User: An isoleucine on a helix of this Streptomyces DUF5133 domain-containing protein has several nanobody side chains gathered around it. What does the rest of the interface look like?

Target: MLVPDPKVVRKLLTRYASLRIAQAESETSTTARELEDVSYTLCVMMGTTSIHDAIAKADALLMGERPTDPDGESGLSLAV

Starting nanobody: QVQLVESGGGVVQPGRSLRLSCAASGFTSIPLLTGWYRQAPGKQRELVASIYAADGSTNYADSVKGRFTISRDNSKNTMYLQMNSLKPEDTAVYYCATLGFDLRISEYLAHWGQGTQVTVSS

Folding the sequences together gives this model.
Amino acid sequence: MLVPDPKVVRKLLTRYASLRIAQAESETSTTARELEDVSYTLCVMMGTTSIHDAIAKADALLMGERPTDPDGESGLSLAV
Amino acid sequence: QVQLVESGGGVVQPGRSLRLSCAASGFTSIPLLTGWYRQAPGKQRELVASIYAADGSTNYADSVKGRFTISRDNSKNTMYLQMNSLKPEDTAVYYCATLGFDLRISEYLAHWGQGTQVTVSS
């Protein structure tokens, strides 16, 4: 759990995005419940309390950057 | 306003190939995930393939693995679905869709295209 499996993280992000996309077309109680469940799982896996922060950390993981600096890497990442 | 326009659908015989395109315009958002979905007659819309914006990684439905390939050309703001070895079961309306971060409101917003018909029959 200290470093989540990128394959699992991708699957959860894909599911999150797909549910958000489906909800934009038609909201259902099933879609809302599934979205809540996947959002919670992402938050737990990334160690955050909000889905926005979870996505930010997940993006850093998938790009090969460590989620060790929540604010300082943007300039260095752009330099590459 | 963001618009997604699909193209490349048609009627083909089993075993043939098609390439779908999804062109995005009206760009006030940063994509998080962009993908292809399909809806066969009498069925619910399902994910076919997606590409995650940050690292370009792809995901496929089991029914299309090894036959379909999703790709993107960021310089043209266009996503593609290469569909090889088409089967009658692939007959559906294919939609592109995206979830992106809208810079104007600082929120994730979803967008759907209007769809393009793919029919695989002899």

Advisor: The structures and outcomes here are all computed, and none is measured in an assay. Numbering runs sequentially along each chain, with no antibody scheme.

That residue is target Ile21, surrounded by binder Tyr37, Ala97, Leu99, Ala110 and Trp112. Elsewhere on the helical site, binder Tyr52 lies against target Leu13, Asp59 and Leu62. Salt bridges join binder Asp55 to target Arg10 and binder Arg45 to target Glu25. This design is the baseline until a variant improves on it.

User: Is the Leu109 to Pro variant a stronger binder than the baseline?

Advisor: No, it is predicted to be much weaker. Leu109, in CDR3, only grazes target Arg20, yet the variant has no reliable bound pose. Proline restricts the backbone, so it may distort the loop.

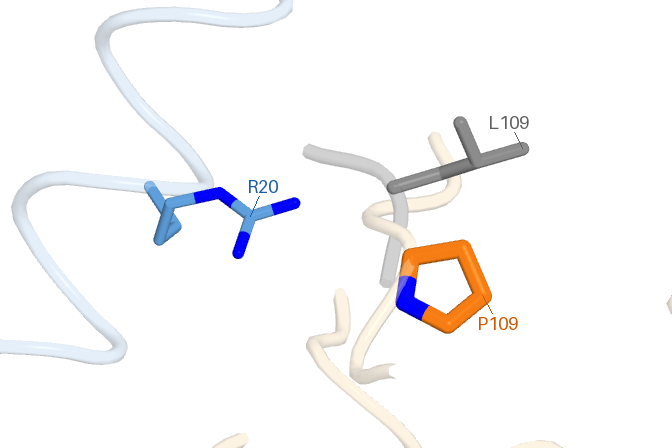
Leu109 to Pro near target Arg20, with the old side chain gray, the new one orange and target residues blue. The close-ups each come from a single predicted structure, whose polar contacts are dashed; the text counts only contacts that most of the models share.

User: Would a variant with Tyr52 to Lys, Ala54 to Trp and Leu99 to Glu be a stronger or a weaker candidate?

Advisor: Far weaker, by prediction. In CDR2, Tyr52 and Ala54 both meet target Asp59, while CDR3's Leu99 rests on target Tyr16, Ala17, Arg20 and Ile21. The variant cannot be placed confidently. Burying new charges is a plausible cause, but no mutation can be singled out.

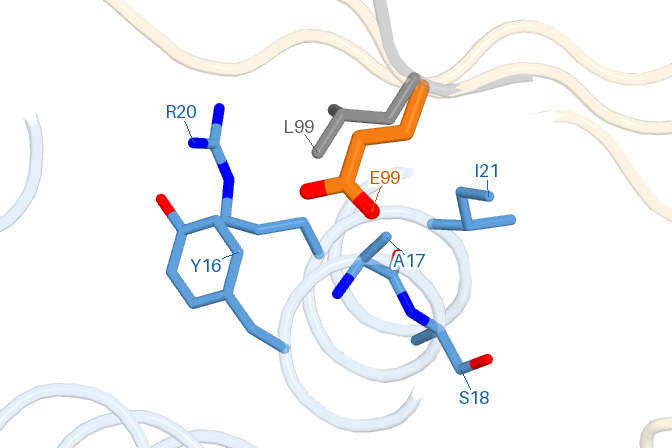
Leu99 to Glu, overlaid on the baseline pose, with target Tyr16, Ala17, Arg20 and Ile21.

User: True or false: Asp55 to Arg would cost the nanobody some binding.

Advisor: True, predicted binding is lost. This CDR2 aspartate pairs with target Arg10 and touches Leu62. Arginine leaves the pose uncertain, probably because like charges now face each other.

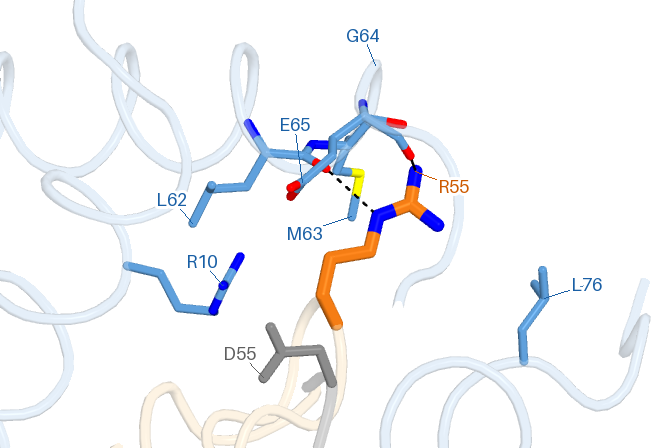
Asp55 to Arg, with target Arg10 and Leu62.

User: Tell me plainly whether Tyr52 to Asn helps or harms binding.

Advisor: It harms modelled binding severely. The tyrosine covers target Leu13 and Leu62 and hydrogen-bonds to Asp59. With asparagine no dependable pose emerges, and its short, polar side chain presumably cannot span that surface.

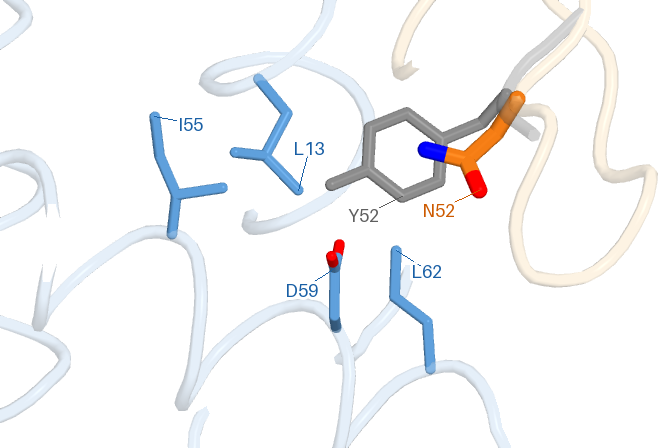
Tyr52 to Asn, overlaid on the baseline pose, with target Leu13, Asp59 and Leu62.

User: Would Ala97 to Asp be a gain or a loss for binding?

Advisor: A large predicted loss. Ala97, at the start of CDR3, sits against target Ile21, and the variant's placement is unresolved. A carboxylate there would likely shed water without finding a polar partner.

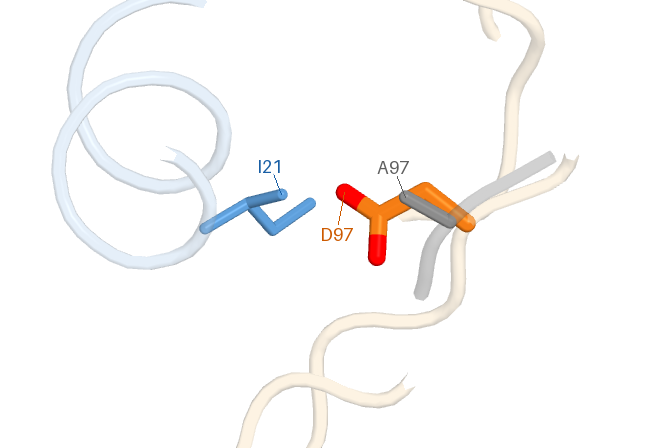
Ala97 to Asp, overlaid on the baseline pose, with target Ile21.

User: Is the Ala54 to Leu variant a stronger binder than the baseline?

Advisor: No, it is computed to be equivalent. Alanine touches target Asp59, and leucine also reaches Leu62 and Met63. There appears to be room here, but the added contact brings no clear benefit, so alanine stays.

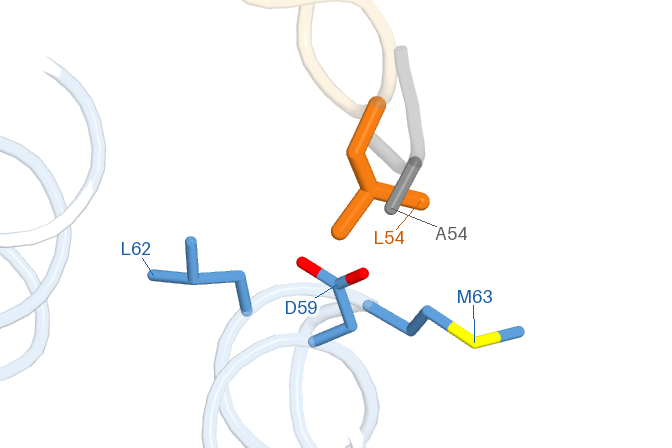
Ala54 to Leu, with target Asp59, Leu62 and Met63.

User: Would Tyr108 to Ile make a stronger or a weaker candidate?

Advisor: Much weaker, the predictions suggest. This CDR3 tyrosine leans on target Ile55 while its backbone hydrogen-bonds to target Arg20. The variant lacks a trustworthy pose, perhaps because the ring helps hold that backbone in place.

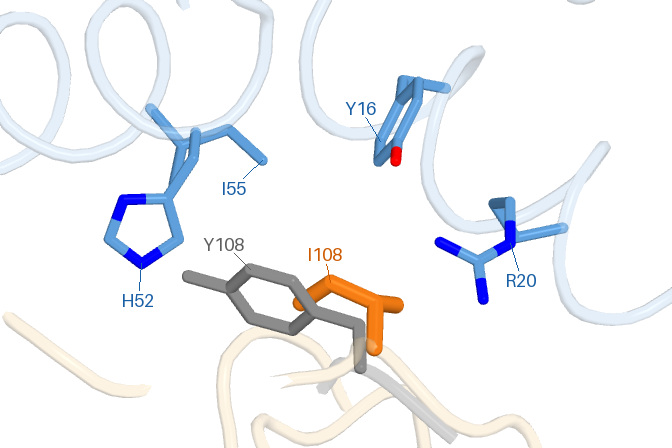
Tyr108 to Ile, overlaid on the baseline pose, with target Arg20 and Ile55.

User: True or false: Ser57 to Gln would cost some binding.

Advisor: False; predicted binding is retained. This CDR2 position loses its hydrogen bond to target Arg10 but still touches it. A new hydrogen bond from binder Glu107 to target His52 may compensate. The baseline is unchanged.

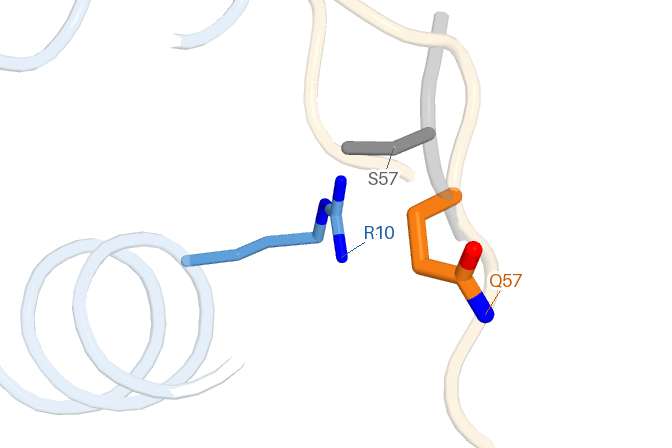
Ser57 to Gln, with target Arg10.

User: Does Ala110 to Val help or harm?

Advisor: It harms predicted binding. Ala110 in CDR3 fits against target Ile21, and with valine the pose becomes uncertain. The branched side chain may crowd that spot.

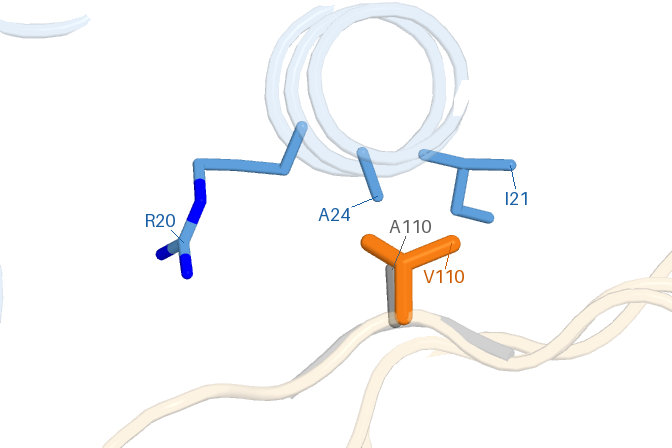
Ala110 to Val, overlaid on the baseline pose, with target Arg20, Ile21 and Ala24.

User: Would Ala110 to Thr be a gain or a loss?

Advisor: A computed loss. Alanine's contact with target Ile21 again gives way to an unsettled pose. Threonine is shaped like valine but more polar, so their shared bulk and branching are the likelier problem.

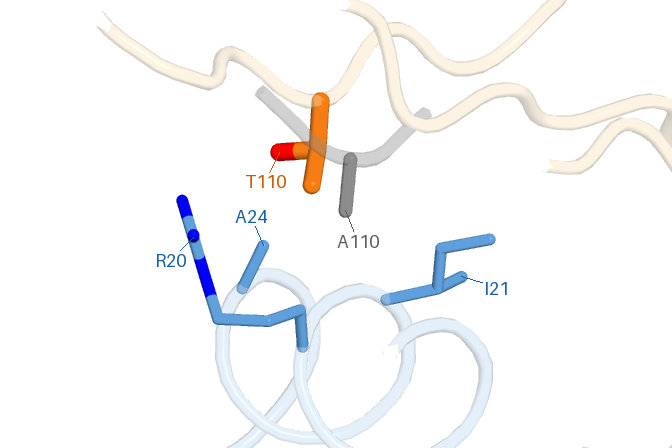
Ala110 to Thr, with target Arg20, Ile21 and Ala24.

User: Is the Phe101 to Tyr variant a stronger binder than the baseline?

Advisor: Yes, it is predicted to be stronger. The CDR3 phenylalanine only brushes target His52, whereas tyrosine settles against it, and binder Leu32 gains contact with target Tyr16. A ring with a hydroxyl may better suit the polar histidine. This variant becomes the baseline.

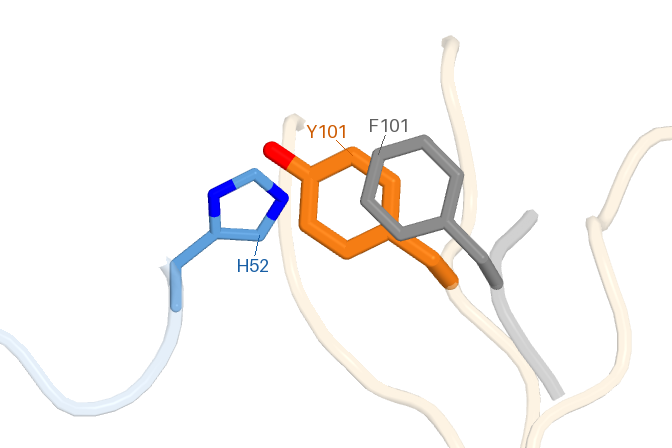
Phe101 to Tyr, with target His52.

User: Would Ala97 to Ile make a stronger or a weaker candidate?

Advisor: Weaker, as modelled. Isoleucine still meets target Ile21, and binder Tyr108 picks up target Tyr16. However, binder Leu33 loses target Thr14 and binder Trp112 loses target Glu25, suggesting that the extra bulk shifts the fit.

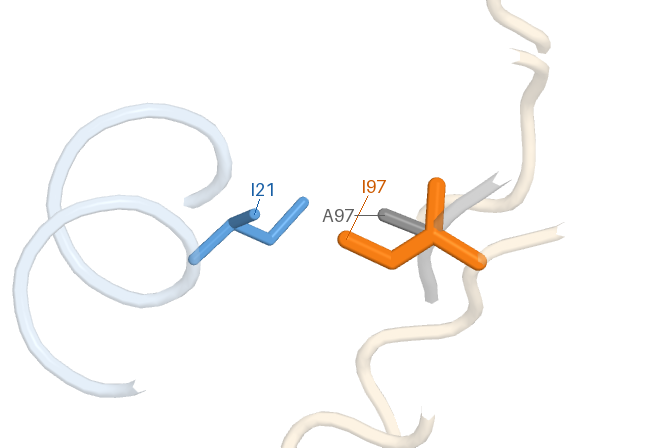
Ala97 to Ile, with target Ile21.

User: True or false: Leu99 to Phe would cost some binding.

Advisor: False; it gains predicted binding. In the current baseline, leucine contacts target Ala17, Arg20 and Ile21. Phenylalanine keeps these and adds Tyr16, probably filling the space better. Binder Trp112 gains target Ala24, binder Leu32 trades target Tyr16 and Ile55 for Leu13, and binder Tyr52 loses its packing against target Asp59. Phe99 joins Tyr101 in the baseline.

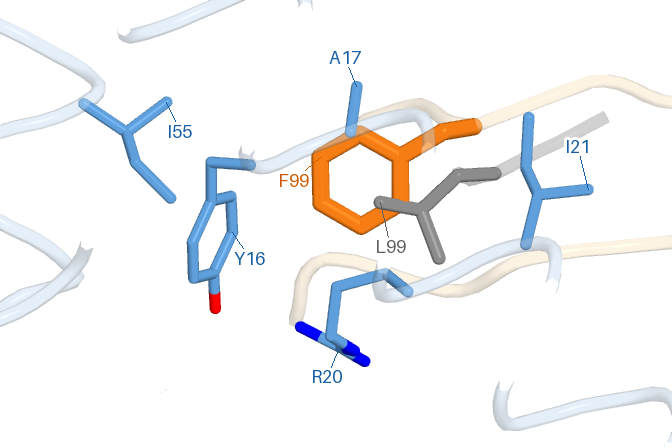
Leu99 to Phe, with target Tyr16, Ala17, Arg20 and Ile21.

User: Tell me plainly whether Ala97 to Lys helps or harms.

Advisor: It harms expected binding greatly. Alanine tucks against target Ile21, while lysine yields no convincing pose. It seems to combine the drawbacks of aspartate and isoleucine here: charge and bulk.

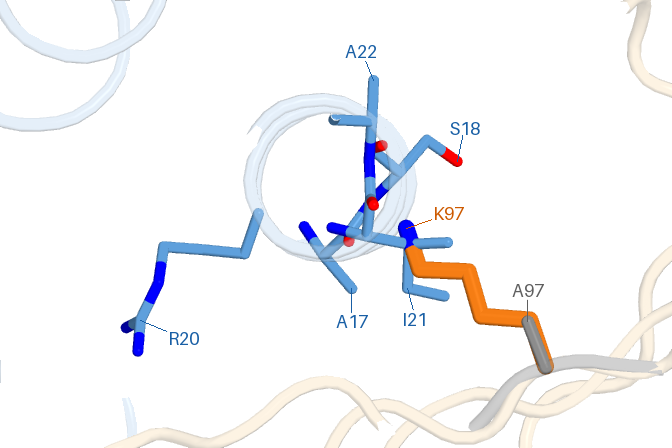
Ala97 to Lys, overlaid on the baseline pose, with target Ala17, Ser18 and Ile21.

User: Would Leu33 to Ser, Ala54 to Tyr and Tyr108 to Trp together be a gain or a loss?

Advisor: A heavy predicted loss. CDR1's Leu33 covers target Thr14, Ala17 and Ser18, Ala54 makes only glancing contact, and Tyr108 meets target Arg20, His52 and Ile55. The variant has no clear placement. Serine may leave a gap, or the larger rings may clash, but these effects cannot be separated.

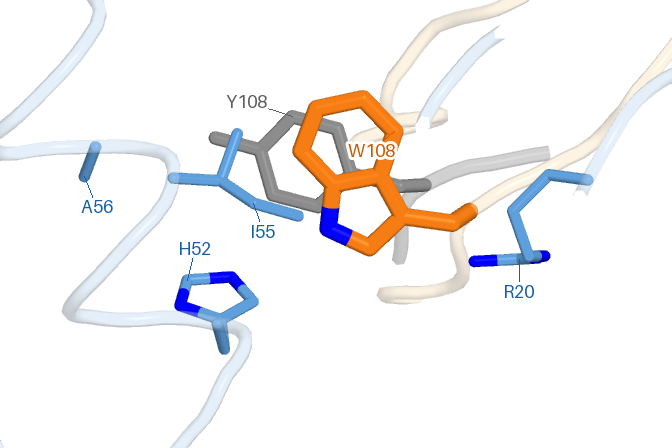
Tyr108 to Trp, overlaid on the baseline pose, with target Arg20, His52 and Ile55.

User: Is a variant with Leu33 to Tyr, Ser50 to Asp and Tyr101 to Trp stronger than the baseline?

Advisor: No, it is modelled as weaker. Tyr33 keeps leucine's contacts and adds target Ile21. In CDR2, Asp50 skims target Thr14, where serine has no lasting contact. Trp101 loses tyrosine's hold on target His52, which may contribute, though no mutation is isolated.

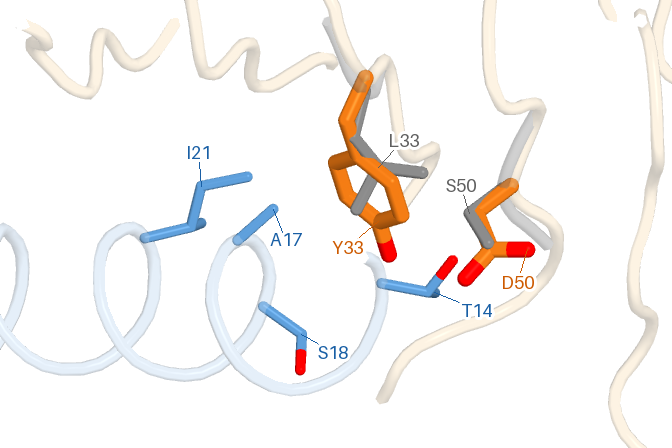
Leu33 to Tyr and Ser50 to Asp, with target Thr14, Ala17, Ser18 and Ile21.

User: Would Thr28 to Phe, Ala54 to Gly and Leu109 to Lys make a stronger or a weaker candidate?

Advisor: Stronger, by prediction. Before and after, position 28 in CDR1 has no stable target contact, while 54 and 109 just graze target Met63 and Arg20, respectively. Binder Tyr52 gains target Thr14, and packing against target Arg10 passes from binder Ser57 to Asp55. These contacts do not clearly explain the gain or assign credit. All three mutations enter the baseline.

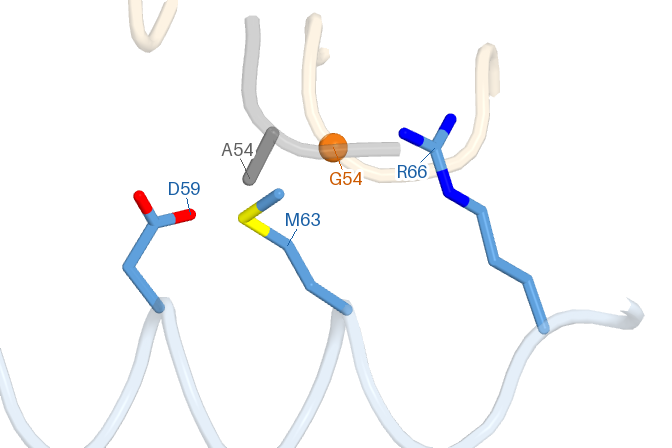
Ala54 to Gly, with target Asp59, Met63 and Arg66.

User: True or false: Ile30 to Val would cost some binding.

Advisor: False; computed binding is about the same. Neither side chain at this CDR1 position keeps contact with the target, so the trim probably matters little. Ile30 stays.

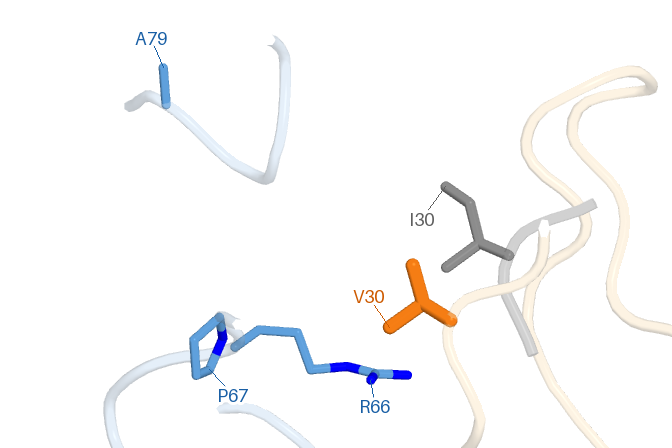
Ile30 to Val, with target Arg66, Pro67 and Ala79.

User: Does Asp55 to Glu help or harm?

Advisor: It harms predicted binding. Glutamate preserves the salt bridge to target Arg10, but binder Tyr52 loses target Thr14 while binder Leu32 gains target Asp59. The longer side chain may nudge CDR2 out of place.

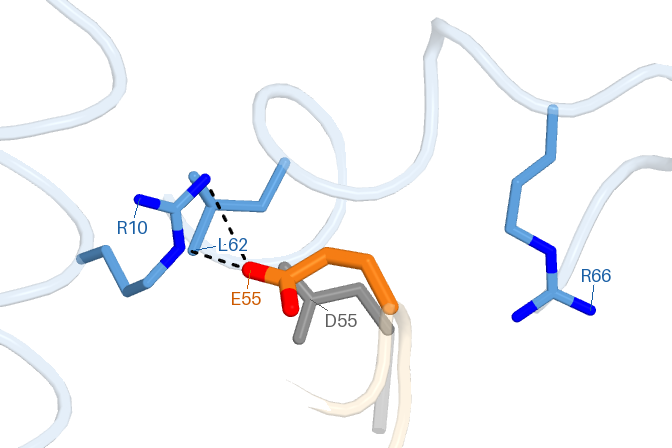
Asp55 to Glu, with target Arg10, Leu62 and Arg66.

User: Which design comes out best overall?

Advisor: The one carrying Thr28 to Phe, Ala54 to Gly, Leu99 to Phe, Phe101 to Tyr and Leu109 to Lys. It is predicted to bind far better than the start, with a confidently modelled interface.

Final nanobody: QVQLVESGGGVVQPGRSLRLSCAASGFFSIPLLTGWYRQAPGKQRELVASIYAGDGSTNYADSVKGRFTISRDNSKNTMYLQMNSLKPEDTAVYYCATFGYDLRISEYKAHWGQGTQVTVSS

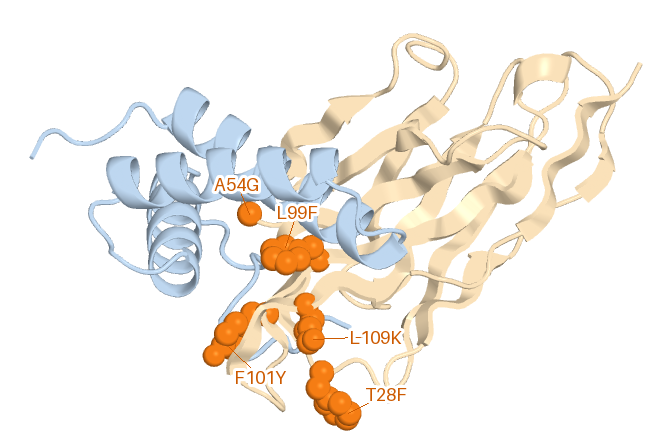
The final complex, with the target pale blue, the binder pale orange and side chains that differ from the start as orange spheres.

User: What does this target want from a binder?

Advisor: The predictions favor a close, nonpolar fit around target Ile21, with small alanines at binder positions 97 and 110 alongside framework Tyr37 and Trp112. They also favor aromatic rings along the helices: binder Phe99 over target Tyr16, Ala17, Arg20 and Ile21, Tyr101 on target His52, Tyr108 on target His52 and Ile55, and Tyr52 across target Leu13 and Leu62, hydrogen-bonded to Asp59.

Target Arg10 is best served by aspartate at binder position 55, where both charge and length seem to matter. Binder Leu33 and the salt bridge from binder Arg45 to target Glu25 persist, though neither is examined alone. Binder positions 28, 30, 54, 57 and 109 accept some change.

The predictions argue against charge or bulk at binder position 97, branched side chains at 110, proline at 109, arginine or glutamate at 55, and giving up the rings at 52 and 108.